# Nanobody substitutions against a YgjP-like metallopeptidase domain

The target is a bacterial protein containing a YgjP-like metallopeptidase domain. Its site spans helices and adjoining loops, with acidic residues beside a hydrophobic surface. All structures and binding outcomes described here are computed, not measured.

Target sequence: MTEPDRKRAFKDRVHHWSEKLGVDVVWLGVRPMRNKWASCSTNGYLNFSTDLLGLRQELWDYVIVHELLHFFIPNHGKLWKSLMRAHLGEYEAHEIELKKIVHDFALQQSRQR

Starting nanobody (VHH): EVQLVESGGGLVQPGRSLTLSCAASGFPVSKRAMGWYRQAPGKQRELVAAIILVVIKYIDSVRGRFTISRDNAKNSIYLQMNSLRPEDTALYYCARIGYSFNNLDAVKYWGQGTQVTVSS

Modelled complex:
């Protein structure tokens, strides 16, 4: 699958979750980002790192649902965790895996100069 | 075409109750963030209550007195308003919310509004 094909598939997955969770974002972008997977703004803009495109769909889903829920649920309290589990099941392993990948990217960048 | 039609407003005495209704068409209320907003004379429009999925939010001044609910079969939302006070007097709007409860620019669609007046 080419990078443009993966980008299209990723955006389709974002639209799937946006519809399922009922969040109407203003703008969806996939762009290079340093040391984070995603961001959302108070103006309804949603951006994801191109680094996600090479990852498997379960990691996509974690990042997507995590960001979409934050439009309405600003902290990682019991409600946020309950909704993450309801939609993704046992999501905590994915969170750990993604943190390790970010750390590994940062190490590679500092060594490659 | 998306439409939101409010009803149930009126003139009531303090301490009484009203139920506002909002019939939606063009989308299922079960799949969108919905809310009630109000605008008193000379004031900015403000959130009163909102519902998305299982999340329900109220502003502090109505908590315990107002209840938002949803009937997916009738594609409607409701606002049960108990123990009404003169300061609840406002034009009440049904809204489909896009991405934020507290940003008026985040509202996708507004209803026409229904007037609630609380006075003796």

Numbering is sequential along each chain and follows no antibody scheme. Each variant is built on the current lead, initially the starting nanobody, and compared with it. Substituted residues always belong to the binder.

## L53W+S100Y+F101L

Leu53 in CDR2 grazes target Leu21 and His87. In CDR3, Ser100 skims target Phe71 and Phe72, and Phe101 rests against Phe72. When these substitutions are introduced, the predicted complex is much weaker. No reliable binding mode emerges, and the loss cannot be assigned to any single substitution.

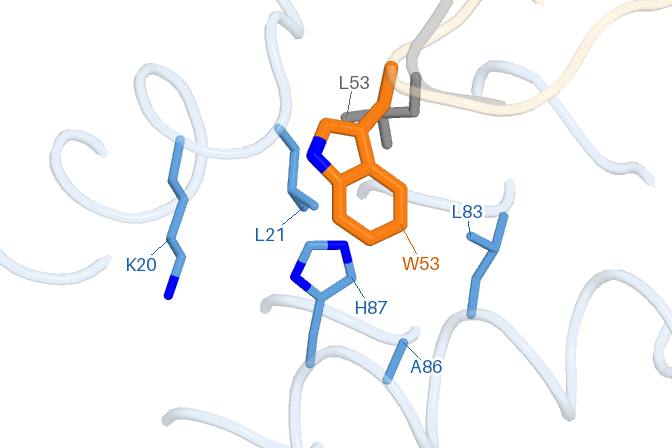
L53W near target Leu21, Leu83 and His87, with the old side chain gray, the new one orange and target residues blue. The close-ups each come from a single predicted structure, whose polar contacts are dashed; the text follows the consensus of the predictions, so the two can differ.

## Y99R

Tyr99 in CDR3 lies against target Val26, Asn43, Gly44 and Phe71 and hydrogen-bonds to the Asn43 backbone. If Y99R is made, binding is expected to be far poorer. The nanobody can no longer be placed with confidence, suggesting that flexible, charged arginine is a poor replacement for the aromatic ring.

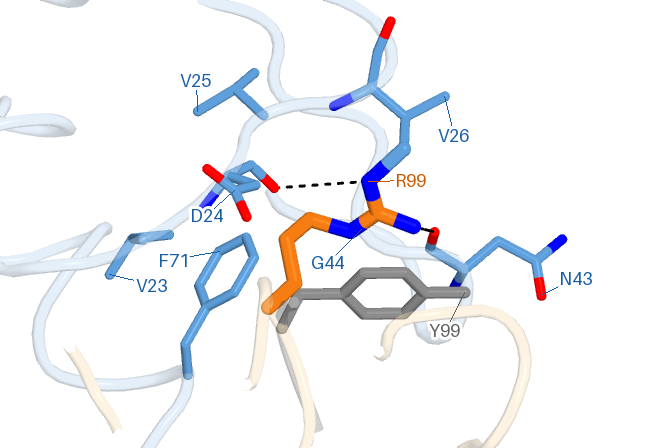
Y99R near target Val26, Asn43, Gly44 and Phe71.

## S100E+F101Y+K108Y

Ser100 and Phe101 sit by target Phe72, while Lys108 in CDR3 meets target Asp24. Relative to the current lead, modelled binding deteriorates sharply. The bound arrangement is too uncertain for contacts to explain why.

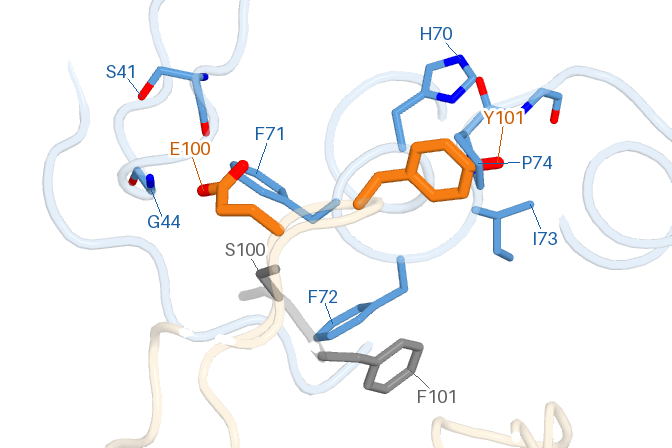
F101Y and S100E, overlaid on the earlier pose, near target Phe71 and Phe72.

## I52W+V55I+Y99R

In CDR2, Ile52 contacts target Phe72 and Val55 contacts target Leu79, while Tyr99 occupies its site beside target Asn43. In silico, this combination should raise affinity, and it becomes the current lead.

Trp52 hydrogen-bonds to the target Leu21 backbone and lies against Val23, Leu69, Phe72 and Ile73. Ile55 reaches target Ile73 as well as Leu79. Arg99 keeps the tyrosine's contacts except target Gly44. Because Y99R alone was unfavorable, the gain probably comes from broader hydrophobic packing by the CDR2 pair.

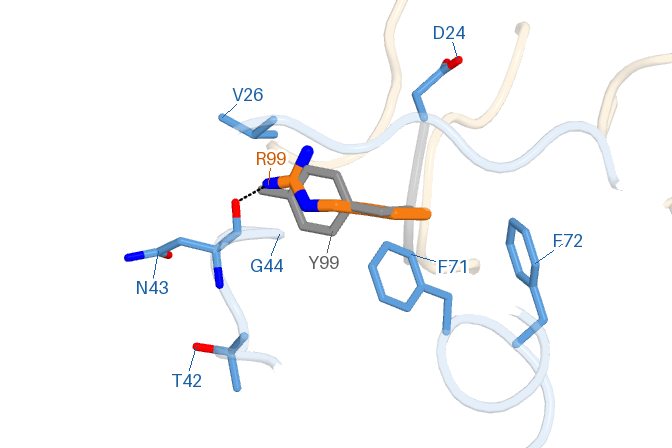
Y99R beside target Val26, Asn43 and Phe71.

## L53V

In the current lead, Leu53 nestles against target Leu21 and Leu83. The predicted interaction made by the L53V variant loses strength. Val53 only brushes Leu83, so the shorter side chain probably fails to reach across this hydrophobic patch.

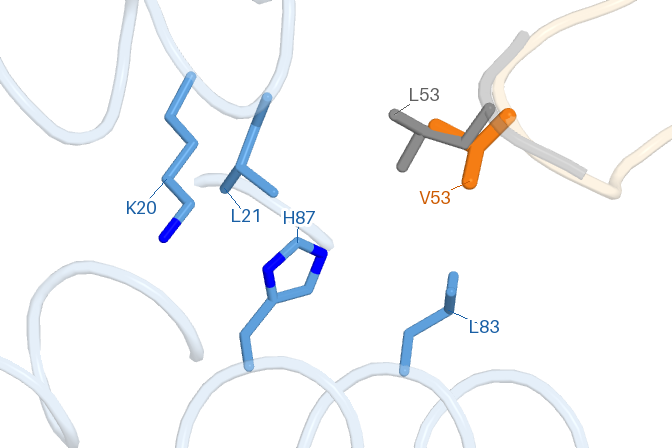
L53V near target Leu21 and Leu83.

## K31V+R32N+N103F

In CDR1, Lys31 grazes target Glu19 and Gly22, while Arg32 contacts Gly22 and forms salt bridges with target Glu19 and Asp24. Asn103 in CDR3 has no persistent partner. With these substitutions, the computed complex is far weaker. No dependable pose is found. Lost charge pairing may contribute, but is not tested separately here.

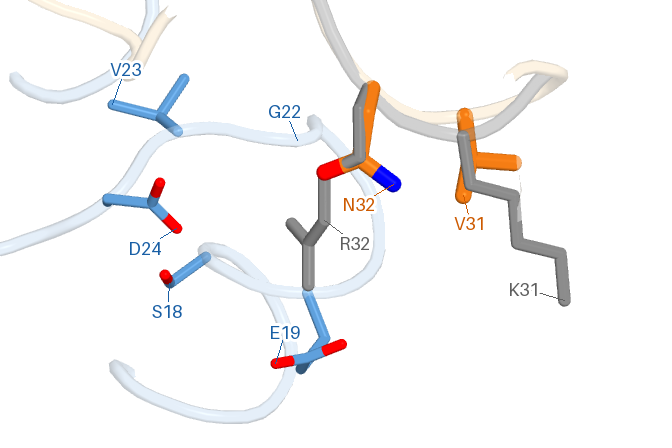
R32N and K31V, overlaid on the earlier pose, near target Glu19, Gly22 and Asp24.

## R32Y+R99N+K108T

Arg32 pairs with target Glu19 and Asp24, and Lys108 also pairs with Asp24. Arg99 contacts target Val26, Asn43 and Phe71. If all three are replaced, binding is predicted to be much poorer. The nanobody's placement becomes uncertain, possibly because positive charge is stripped from beside an acidic patch.

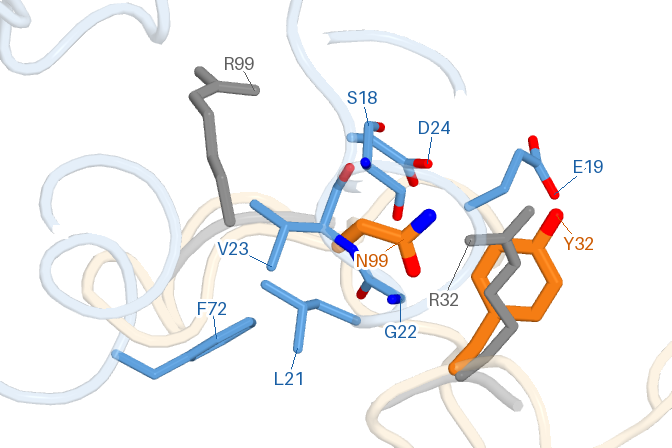
R99N and R32Y, overlaid on the earlier pose, with target Glu19, Asp24 and Phe72.

## F101R

Phe101 leans on target Phe72. Relative to the current lead, computed binding deteriorates with F101R. Arg101 instead contacts target Pro74 and hydrogen-bonds to the His70 backbone. Other CDR3 hydrogen bonds shift: binder Arg99 trades the backbone of target Asn43 for that of Ser41, binder Ser100 gains target Phe71, and binder Gly98 loses target Asp24. The new bonds apparently do not repay the lost aromatic packing and original loop contacts.

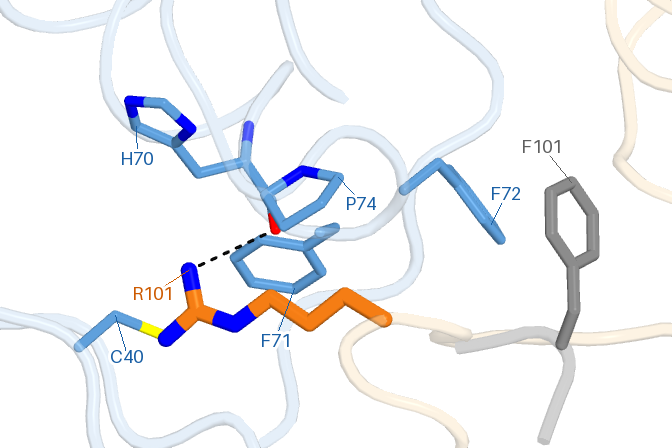
F101R near target His70, Phe72 and Pro74, with the old binder overlaid on the new pose.

## K31L+L53P+S100A

Lys31 and Ser100 touch the target only lightly, whereas Leu53 sits against target Leu21 and Leu83. In silico, these substitutions should greatly lower affinity. No credible bound structure results. Proline might distort CDR2 as well as remove packing, although its effect is not isolated.

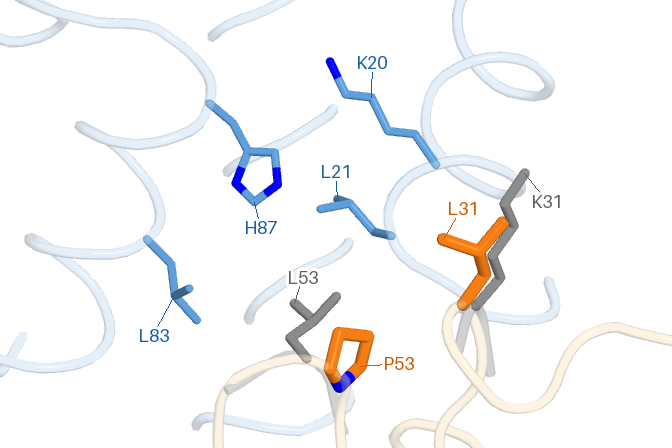
L53P and K31L, overlaid on the earlier pose, with target Leu21 and Leu83.

## R99Y

Arg99 contacts target Val26, Asn43 and Phe71 and hydrogen-bonds to the Asn43 backbone. The modelled interaction made by the R99Y variant gains considerable strength, making it the current lead, with Trp52 and Ile55 carried forward.

Tyr99 retains those contacts and recovers target Gly44, while binder Arg32 gains a hydrogen bond to the target Glu19 backbone. Since either residue at position 99 bonds to Asn43, the advantage probably lies in how the rigid ring fits this surface.

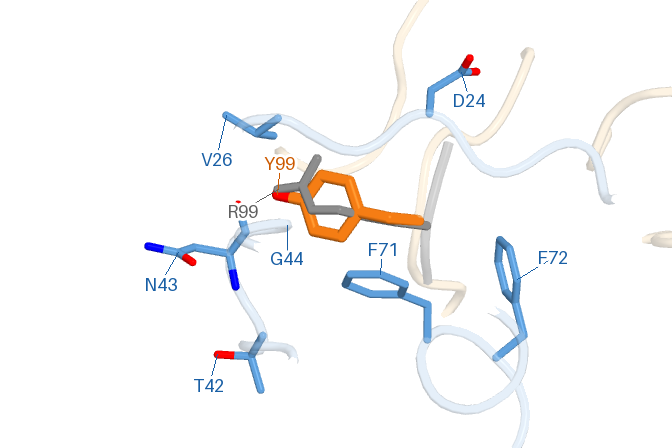
R99Y near target Val26, Asn43, Gly44 and Phe71.

## R32K+W52K+L53M

Arg32 engages target Glu19, Gly22 and Asp24, and Leu53 meets target Leu83. Trp52 bonds to the target Leu21 backbone and covers Leu69, Phe72 and Ile73. When these substitutions are introduced, the predicted complex is much weaker. Its geometry is unresolved, but placing charged Lys52 among hydrophobic residues is a plausible cause.

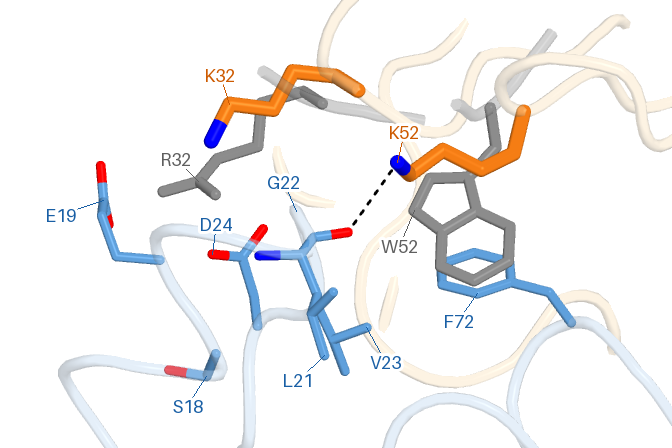
W52K and R32K with target Glu19, Leu21, Asp24 and Phe72.

## R32L

Arg32 forms salt bridges with target Glu19 and Asp24, bonds to the Glu19 backbone and contacts Gly22. If R32L is made, binding is expected to be poorer. Leu32 keeps only Gly22. Packing also lapses between binder Leu53 and target Leu83 and between binder Lys108 and target Asp24, although binder Trp52 gains target Val23. The missing positive charge likely accounts for the decline.

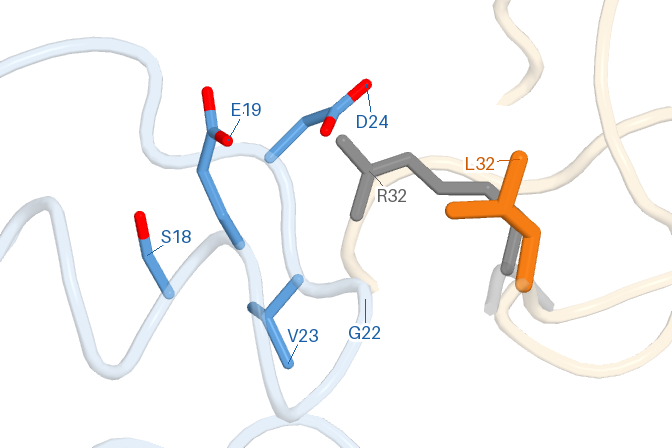
R32L near target Glu19, Gly22 and Asp24.

## S100D

Ser100 lies at the fringe of target Phe71 and Phe72. Against the current lead, predicted binding deteriorates with S100D. Asp100 merely grazes these residues and target Thr42, and binder Arg32 loses its bond to the target Glu19 backbone. These small changes explain little, though a carboxylate may be poorly solvated beside the aromatic rings.

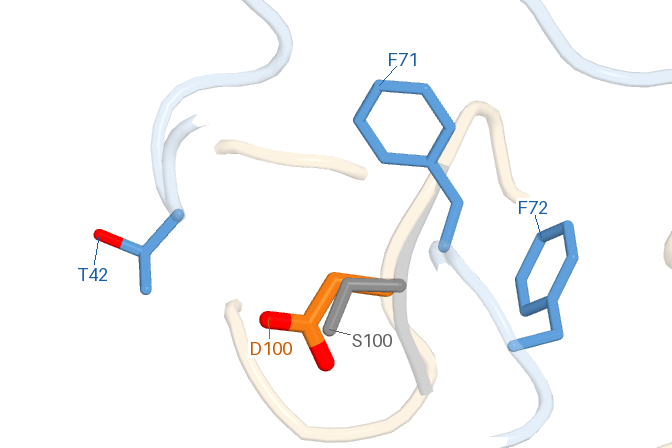
S100D near target Thr42, Phe71 and Phe72.

## R32K+A106S+K108T

Arg32 pairs with target Glu19 and Asp24, Lys108 pairs with Asp24, and Ala106 in CDR3 makes no lasting contact. In silico, this combination should leave affinity about the same, and it is not carried forward. Lys32 keeps a salt bridge to Asp24, Thr108 scarcely reaches that residue, and Ser106 remains unengaged. The Lys108 salt bridge therefore appears dispensable in this setting.

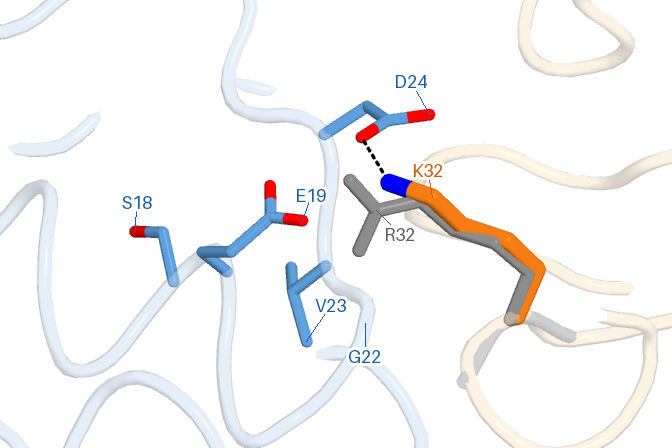
R32K near target Glu19, Gly22 and Asp24.

## R32Q+Y99A+S100R

Arg32 bridges target Glu19 and Asp24, Tyr99 spans target Val26, Asn43, Gly44 and Phe71, and Ser100 makes only glancing contact. The computed interaction made by this variant loses much of its strength. Gln32 just brushes target Gly22, and Ala99 retains only Phe71. Arg100 adds packing with target Thr42 and Phe71 and hydrogen bonds to the His70 and Phe71 backbones, apparently too little to offset the lost ring and salt bridges.

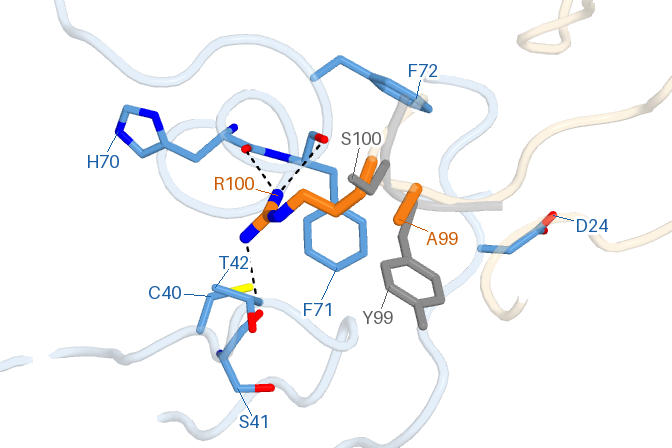
Y99A and S100R near target Thr42, His70 and Phe71.

## V54F+G98H+N103L

Val54 in CDR2 skims target Leu79 and Leu83, and Asn103 skims target Thr42. Gly98 shares a backbone-to-backbone hydrogen bond with target Asp24. With these substitutions, the modelled complex is far weaker.

Phe54 packs against Leu79 and Leu83, while binder Leu53 loses Leu83 and Leu103 is unengaged. His98 contacts target Asp24 and Val26 without the backbone bond, and binder Arg32 loses target Gly22 and its bond to the Glu19 backbone. The added bulk may displace established contacts.

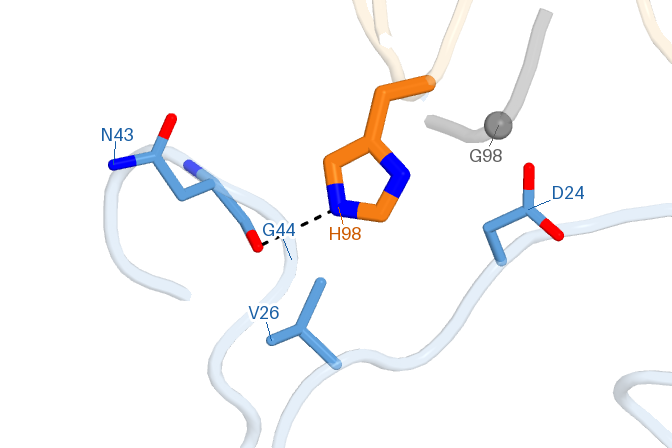
G98H near target Asp24 and Val26.

## R32K

Arg32 supplements its salt bridges to target Glu19 and Asp24 with Gly22 packing and a bond to the Glu19 backbone. If R32K is made alone, binding is predicted to be comparable, and the current lead is retained. Lys32 preserves only the salt bridges, while binder Leu53 gains packing with target Leu21. Together with R32L, this suggests that charge matters more here than arginine's particular shape.

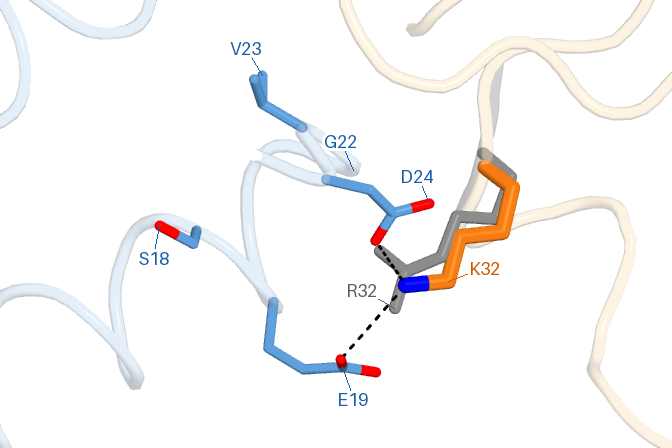
R32K beside target Glu19 and Asp24.

## I52W+V55I and the target's preferences

The best design overall carries I52W+V55I, with Tyr99 restored. It has a confidently modelled interface and is predicted to bind far better than the starting nanobody. The separate contributions of its two substitutions are unknown.

Final sequence: EVQLVESGGGLVQPGRSLTLSCAASGFPVSKRAMGWYRQAPGKQRELVAAIWLVIIKYIDSVRGRFTISRDNAKNSIYLQMNSLRPEDTALYYCARIGYSFNNLDAVKYWGQGTQVTVSS

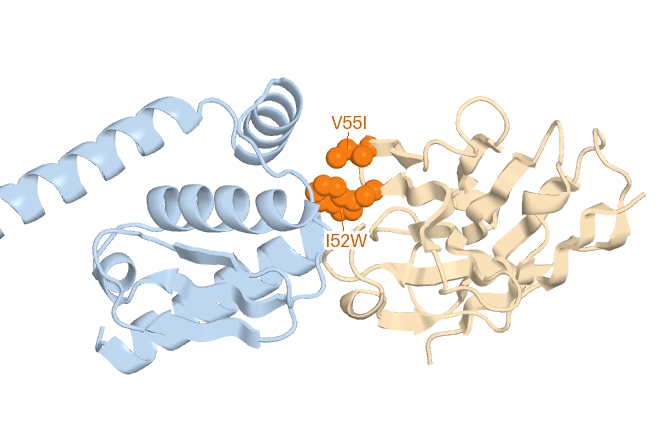
The final complex, with the target pale blue, the binder pale orange and the I52W and V55I side chains as orange spheres.

The predictions favor generous hydrophobic coverage from CDR2. Binder Trp52 lies over target Leu69, Phe72 and Ile73 while bonding to the Leu21 backbone, binder Ile55 meets target Ile73 and Leu79, and binder Leu53 reaches target Leu83. In CDR3, they favor aromatic rings, with Tyr99 among target Val26, Asn43, Gly44 and Phe71, and Phe101 joining binder Ala33 and Ile97 around target Phe72.

The acidic patch at target Glu19 and Asp24 is best matched by arginine or lysine at binder position 32. Binder Arg96 and the Gly98 backbone also engage Asp24, whereas Lys108 appears replaceable.

The predictions disfavor neutralizing position 32, shortening Leu53, placing arginine at 99 or 101, and placing aspartate at 100. Charge at 52 and added bulk at 54 and 98 also look unfavorable, although that evidence comes only from combined substitutions.